How does a protein grip a surface where greasy side chains lie among charged ones? It has to cover the former without burying the latter unpartnered. That is the problem posed by this site on a CYTH domain-containing protein from Alphaproteobacteria, and the binder facing it is a nanobody. Every structure and every effect on binding here comes from computation, not measurement.

Target: MKTAKEEKPAEGSATRGARVEIERRFLVRDGAVPTRLPGEFIRQGYLVTKRFVTVRVRRVGERAFLTIKGKRRGGARPEFEYEIRPEEADTMLQDLCPHPLIEKKRVTVEHGGMLWHVDVYGGAHAGLVIAECELDSPDQVIELPDWVGIEITGDPRFRNSRLGRLT

Starting nanobody: QVQLQESGGGLVQAGGSLRLSCAASGRIDSNYPMGWYRQAPGKERELVATILPSGITNYADSVRGRFTIARDNAKNTVYLQMNSLNPEDTAVYYCNARVIDIYSPDDIDYWGQGTQVTVSS

Modelled complex:
Amino acid sequence: MKTAKEEKPAEGSATRGARVEIERRFLVRDGAVPTRLPGEFIRQGYLVTKRFVTVRVRRVGERAFLTIKGKRRGGARPEFEYEIRPEEADTMLQDLCPHPLIEKKRVTVEHGGMLWHVDVYGGAHAGLVIAECELDSPDQVIELPDWVGIEITGDPRFRNSRLGRLT
Amino acid sequence: QVQLQESGGGLVQAGGSLRLSCAASGRIDSNYPMGWYRQAPGKERELVATILPSGITNYADSVRGRFTIARDNAKNTVYLQMNSLNPEDTAVYYCNARVIDIYSPDDIDYWGQGTQVTVSS
Repeated sequence: MKTAKEEKPAEGSATRGARVEIERRFLVRDGAVPTRLPGEFIRQGYLVTKRFVTVRVRRVGERAFLTIKGKRRGGARPEFEYEIRPEEADTMLQDLCPHPLIEKKRVTVEHGGMLWHVDVYGGAHAGLVIAECELDSPDQVIELPDWVGIEITGDPRFRNSRLGRLT
Repeated sequence: QVQLQESGGGLVQAGGSLRLSCAASGRIDSNYPMGWYRQAPGKERELVATILPSGITNYADSVRGRFTIARDNAKNTVYLQMNSLNPEDTAVYYCNARVIDIYSPDDIDYWGQGTQVTVSS
């Protein structure tokens, strides 16, 4: 299995109010992806999880982000993302998130000419491994790796904002 | 340290049912993936079923539809309901808990001592 590092955009490059994401998401077969592969550590929590708006704080390595997402209308969802100071993000994660944090390691893997994000969850969701691949169009035929299992695209049980509530 | 105690094994006729239990004790929380494996004489240990803290389950193809895994987080106990048993299900059944720390290169597996299930024709 080949791994690749994801390059993050510079601050302000994601200030557009909407974009269309087309992705497919899968549970990864038990034991199929070694947990020791290098990846980027993510800690995130939700300050607000309303039907019409979410407010998320996320640490990604040495960087941190505050993200506000609105309700999806058609193929678009308003999104506002601001890079914030890591120490302030840590305080928000520690003190202002009412639910257990999501902790995961994101491994970027190439298969069939596509980049896959394999998220290995820890903490309250230990054992959960989700793979996702972003598509150019809904009809795109992709070569599925043999290490993926059940497709969970669109299953609300596996959205990050919902994972803290599966107790 | 996590300690696992299996119970519920025994002798049963083909077509019958058994329910295995695995109680976890020691320094326990409910954040472990847990599961059942089995080993027949002369064969390697194989996965039977797993259940995550979230309740997500996975089954070996040979038992899907016949076995059901469940957990009771209040009792730190995992159950395996085995229905429509046949002689190929005869094995020692082992409980497993897998402690995952994503910041560490290694996971730690804890195993029970095993419980014998024998299915007679």

Numbering runs sequentially along each chain, with no antibody scheme. At the start, the nanobody's Pro33 (CDR1) and Ile100 (CDR3) rest on the target's Ala126. In CDR2, Leu52 covers target Gly127 and Leu128, while Ile56 meets target Phe158. CDR3 also reaches the target's strands through Ile102 and Tyr103. Each variant makes one nanobody mutation in the incumbent, the best design so far.

Is p.Pro33Phe better, worse or the same for binding? Predicted to be worse. Proline fits against the target's little Ala126, whereas phenylalanine leaves the complex without a reliable placement. The ring is probably too bulky for this stretch of target loop.

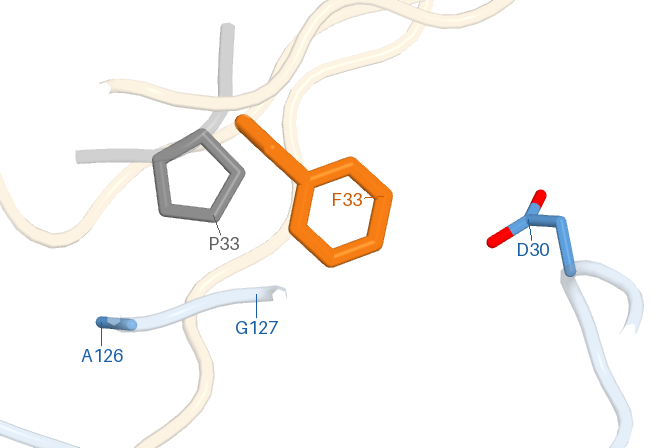
The p.Pro33Phe mutation near target Asp30, Ala126 and Gly127, with the old side chain gray, the new one orange and target residues blue. Throughout, dashed lines are the polar contacts of just the one model drawn; the text goes by what most predictions agree on, which may be fewer bonds.

Is p.Tyr103Phe a gain or a loss? Seemingly a loss, as modelled. Tyrosine lies against target Phe41 and hydrogen-bonds to target Glu103. Phenylalanine keeps the ring but lacks the hydroxyl, and the docking becomes uncertain, suggesting that the polar link matters.

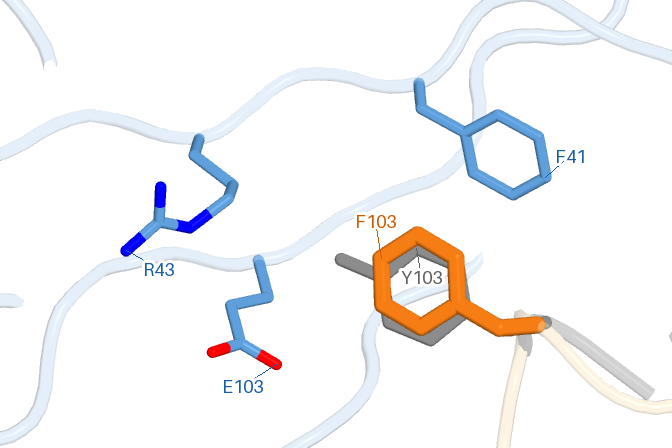
The p.Tyr103Phe mutation beside target Phe41, Arg43 and Glu103.

Does p.Pro105Gly give better affinity than the incumbent? Yes, better predicted affinity. This CDR3 proline only grazes target Arg36, and glycine only grazes Thr35 and Arg36. The larger changes are nearby: binder Ile102 loses contact with target Glu103 but gains a backbone hydrogen bond to target Lys105, and binder Asp107 settles against Thr35. Glycine's flexibility may let the loop seat better. The mutation is carried forward.

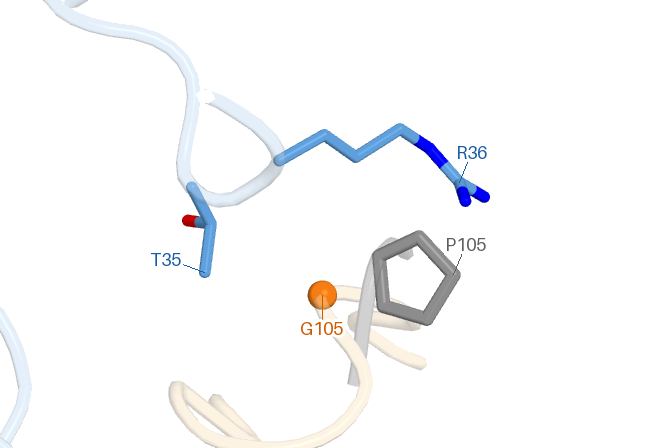
The p.Pro105Gly mutation beside target Thr35 and Arg36.

Does p.Asp106Ser improve binding? No, it is predicted to make binding far worse. This CDR3 aspartate has no lasting contact with the target, yet serine leaves no dependable docking. The contacts do not explain it, though loop shape or charge could be involved.

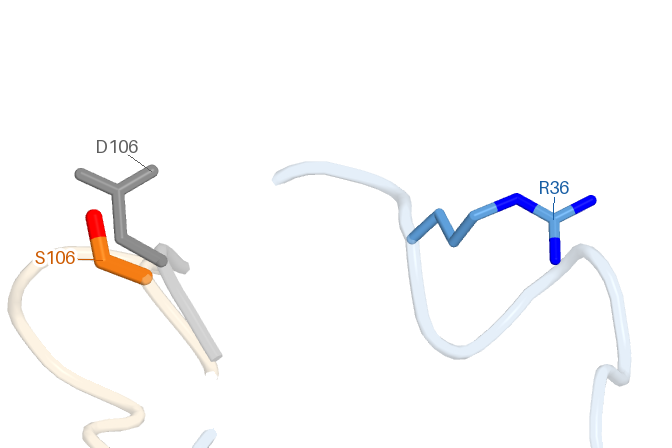
The p.Asp106Ser mutation near target Arg36.

Up, down or flat: where does p.Ile102Ala take binding? Sharply down, by prediction. Besides its backbone bond, isoleucine nestles among target Thr35, Lys104, Val120 and Gly122. With alanine the complex is poorly defined, presumably because a lone methyl group cannot fill that space.

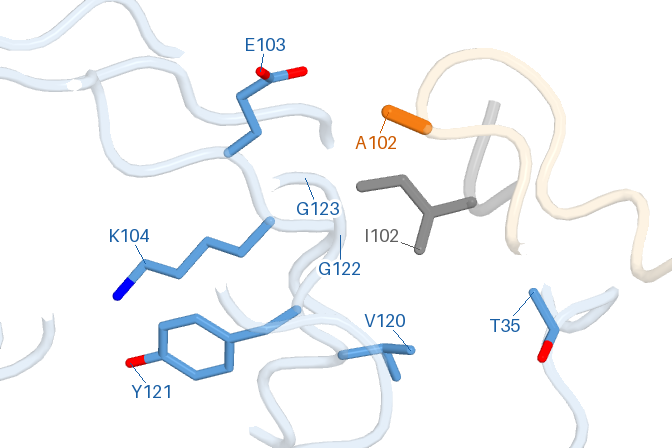
The p.Ile102Ala variant laid onto the earlier pose, near target Thr35, Lys104, Val120 and Gly122.

Is p.Ile102Phe better, worse or the same? Far worse, as computed. Phenylalanine offers plenty of nonpolar surface, but no convincing arrangement replaces isoleucine's fit against target Val120 and its neighbours. A broad, flat ring seems to be the wrong shape.

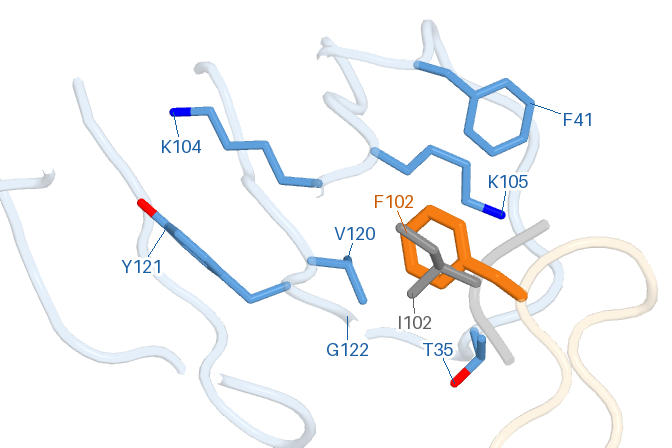
The p.Ile102Phe variant laid onto the earlier pose, near target Phe41, Lys104, Val120 and Gly122.

Is p.Pro33Val a gain or a loss? Seemingly neither; a predicted wash. Valine merely brushes target Ala126 and Gly127, but binder Pro53 picks up contact with Ala126, perhaps compensating. A compact substitute appears tolerable here, and the incumbent keeps its proline.

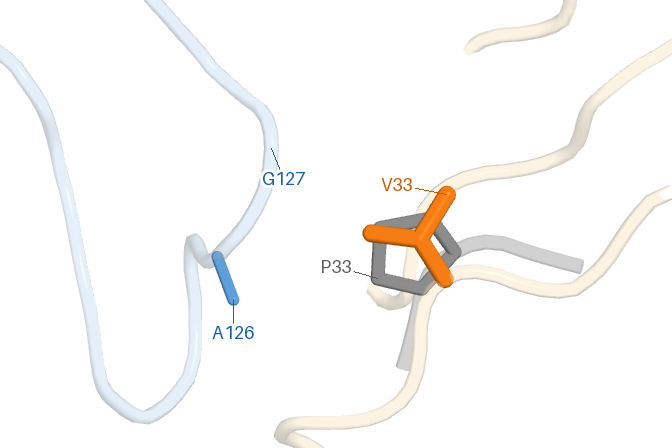
The p.Pro33Val mutation beside target Ala126 and Gly127.

Does p.Asn58His give better affinity? No, far poorer predicted affinity. This CDR2 asparagine hydrogen-bonds to target Asp30. Histidine can form hydrogen bonds too, but here it yields no trustworthy placement, possibly because its rigid ring fits badly.

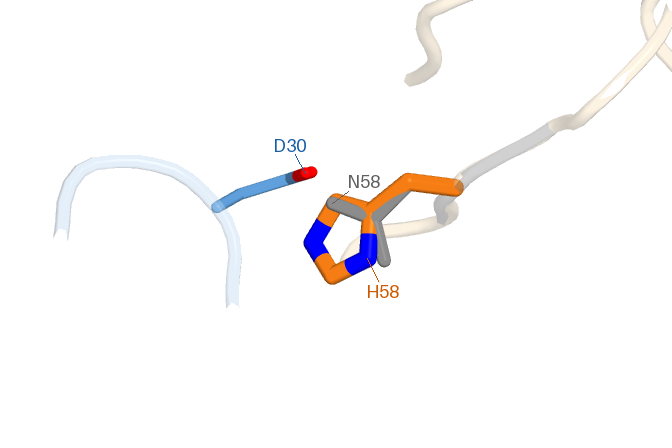
The p.Asn58His variant laid onto the earlier pose, near target Asp30.

Does p.Gly105Asp improve binding? No, modelled binding becomes far worse. Glycine skims target Thr35 and Arg36, so a salt bridge to the arginine looks possible on paper. Instead the docking loses definition, perhaps because the loop needs glycine's backbone freedom.

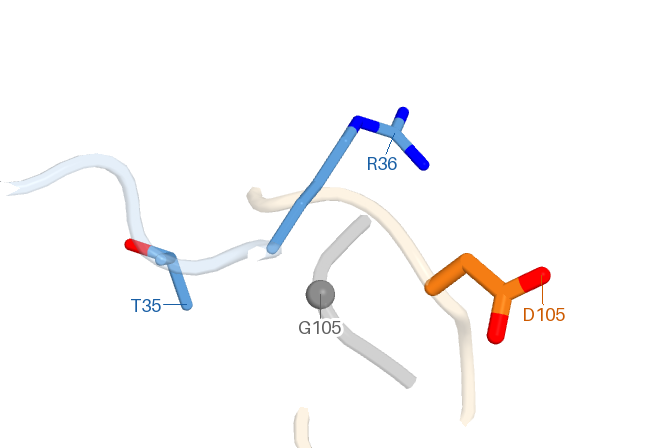
The p.Gly105Asp variant laid onto the earlier pose, near target Thr35 and Arg36.

Up, down or flat for p.Gly105Tyr? Steeply down, in the prediction. A large aromatic replaces glycine's glancing contact with target Thr35 and Arg36, and no secure arrangement emerges. Crowding or backbone strain could be responsible.

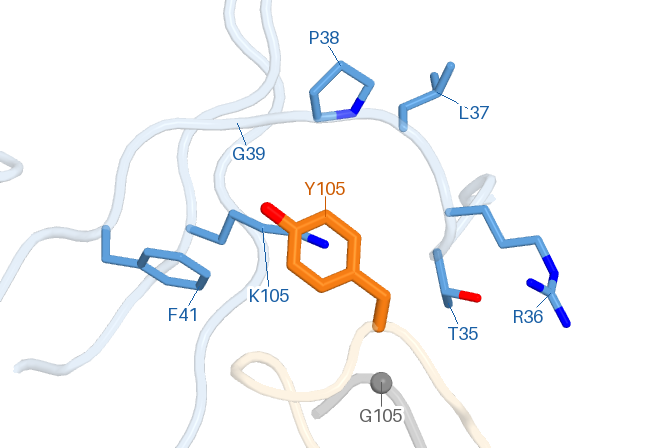
The p.Gly105Tyr mutation near target Thr35, Arg36, Pro38 and Phe41.

Is p.Gly105Val better, worse or the same? Predicted to be far worse. Even this modest side chain beside target Thr35 and Arg36 unsettles the complex. With charged, aromatic and branched replacements all faring badly, loop geometry is a likelier cause than any one side-chain chemistry.

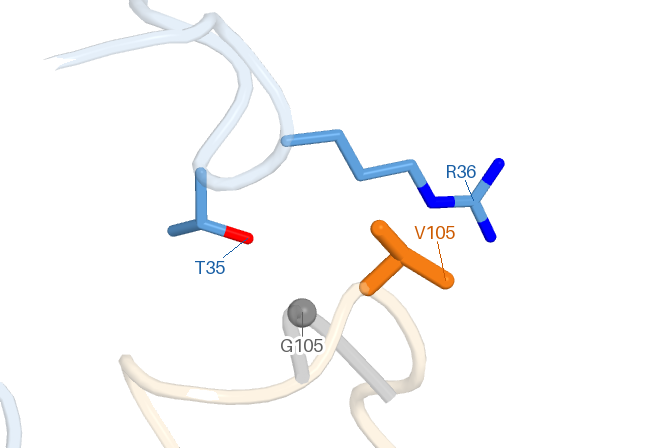
The p.Gly105Val mutation beside target Thr35 and Arg36.

Is p.Pro33Phe a gain or a loss now that the incumbent carries Gly105? Seemingly a loss again, as computed. Proline's contact with target Ala126 disappears, and phenylalanine finds no consistent partner. Together with the valine result, this points to a size limit.

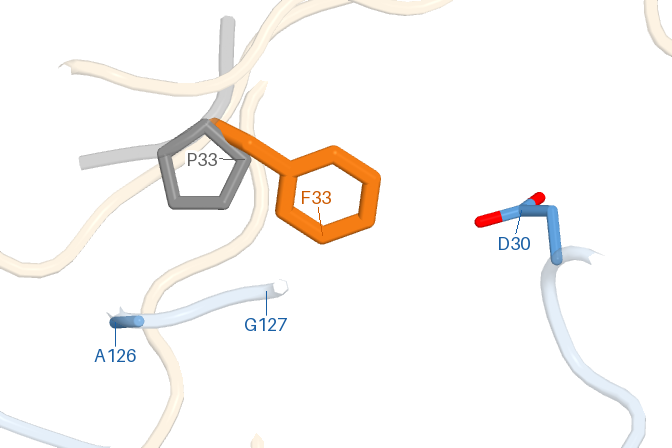
The p.Pro33Phe mutation near target Asp30, Ala126 and Gly127.

Does p.Ile102Val give better affinity? No, expected affinity is far poorer. Valine is just one carbon shorter, yet isoleucine's hold among target Thr35, Lys104, Val120 and Gly122 gives way to an uncertain docking. This niche apparently demands a close match in both length and shape.

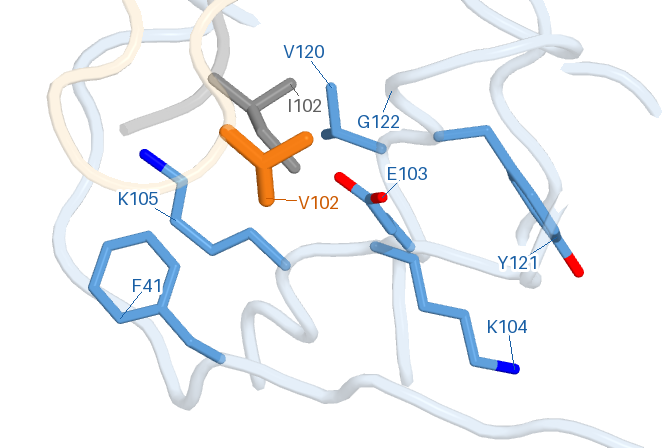
The p.Ile102Val mutation near target Lys104, Lys105, Val120 and Gly122.

Does p.Asp107Phe improve binding? No, it makes predicted binding far worse. In the incumbent, this CDR3 aspartate sits against target Thr35 and hydrogen-bonds to it. Phenylalanine's bulky side chain cannot make that bond, which may be why no credible placement remains.

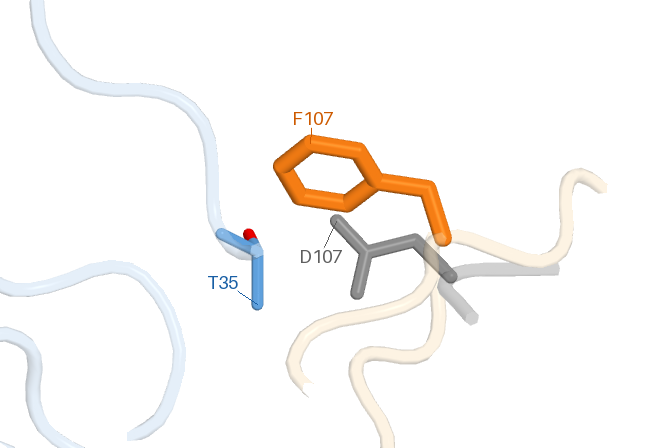
The p.Asp107Phe variant laid onto the earlier pose, near target Thr35.

Up, down or flat for p.Asn58Leu? Up, as modelled. The hydrogen bond to target Asp30 is exchanged for nonpolar contact with target Leu27, and the nanobody shifts. Its framework Tyr37 now touches and hydrogen-bonds to Asp30, while its Ser54 forms a backbone-to-backbone hydrogen bond with target Ala124.

The shift costs binder Ile102 its backbone bond and binder Asp107 its hold on Thr35. Still, leucine seems to reach a greasy patch that suits neither asparagine nor histidine, while Asp30 keeps a partner. This variant becomes the incumbent.

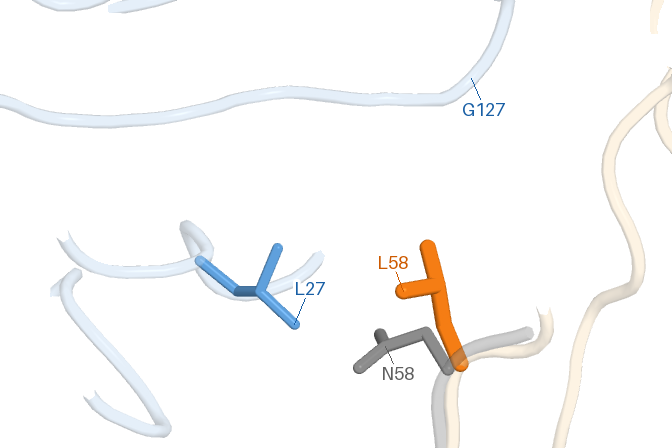
The p.Asn58Leu mutation near target Leu27 and Gly127, with the old binder laid onto the new pose.

Is p.Asp109Asn better, worse or the same? Better, by prediction. Neither side chain at this CDR3 position holds a persistent target contact. Elsewhere, binder Leu52 gains contact with target His125, and binder Ser54 with Ala124 and His125, while a salt bridge from binder Arg98 to target Asp30 is lost. Removing the negative charge presumably acts indirectly, by a route the contacts leave unclear. The mutation is kept.

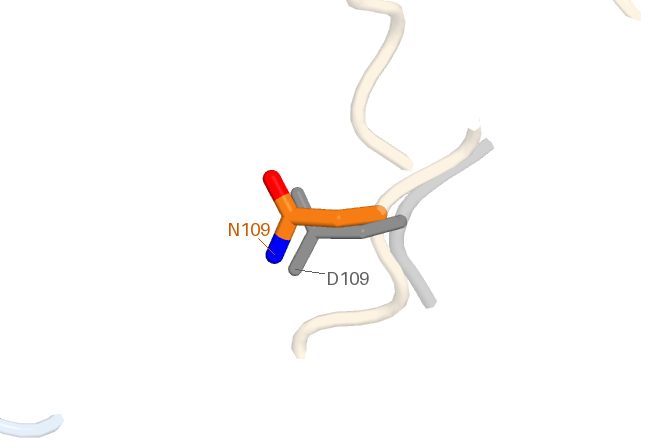
The p.Asp109Asn mutation, with no target residue close enough to be drawn.

Is p.Gly105Pro a gain or a loss? Seemingly a loss in computed binding. The restored proline brushes only target Thr35, where glycine also reaches Arg36. The Arg98 salt bridge returns, but binder Asp107, which is back on Thr35 in the incumbent, loses both its contact and its hydrogen bond there. A stiffer backbone probably misplaces it, so glycine stays.

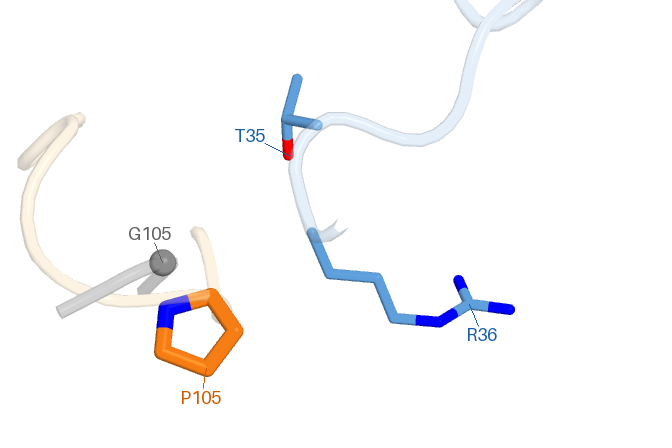
The p.Gly105Pro mutation beside target Thr35 and Arg36.

The best design overall carries p.Pro105Gly, p.Asn58Leu and p.Asp109Asn. Its interface is confidently modelled, and it is predicted to bind far better than the starting nanobody.

Final nanobody: QVQLQESGGGLVQAGGSLRLSCAASGRIDSNYPMGWYRQAPGKERELVATILPSGITLYADSVRGRFTIARDNAKNTVYLQMNSLNPEDTAVYYCNARVIDIYSGDDINYWGQGTQVTVSS

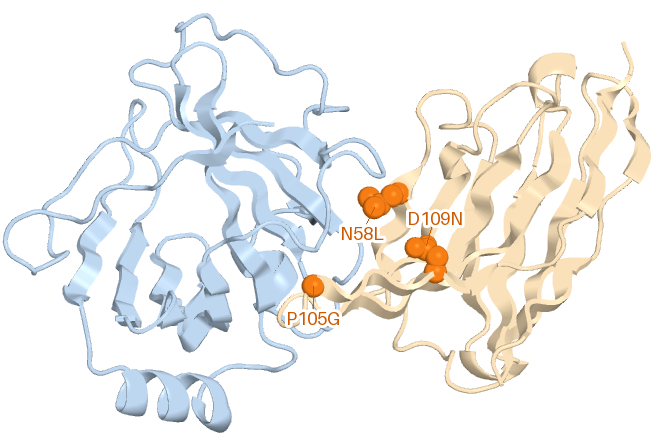
The whole final complex, with the target pale blue, the binder pale orange and side chains that differ from the start as orange spheres.

So what does this target want? The predictions favor closely fitted nonpolar side chains, with hydrogen bonds alongside. In CDR3, that means isoleucine at 102 against target Lys104, Val120 and Gly122, its backbone bonded to Lys105. Tyrosine at 103 serves both target Phe41 and Glu103, and aspartate at 107 holds target Thr35. Glycine at 105, aspartate at 106 and asparagine at 109 are favored despite little direct contact.

In CDR2, the predictions favor leucine at 58, which joins Ile56 on target Phe158 and also covers Leu27. Binder Leu52, Pro53 and Ser54 line the target from Ala124 to Leu128, helped by Ile100 and a compact residue at 33, while framework Tyr37 and Leu47 meet target Asp30. Those partners of 58 and 33 are supported by their modelled contacts alone, as none was mutated.

The changes to avoid, by these predictions, are a bulky ring at 33 or 107, histidine at 58, resizing Ile102, removing the hydroxyl from Tyr103, serine at 106 and adding a side chain at 105.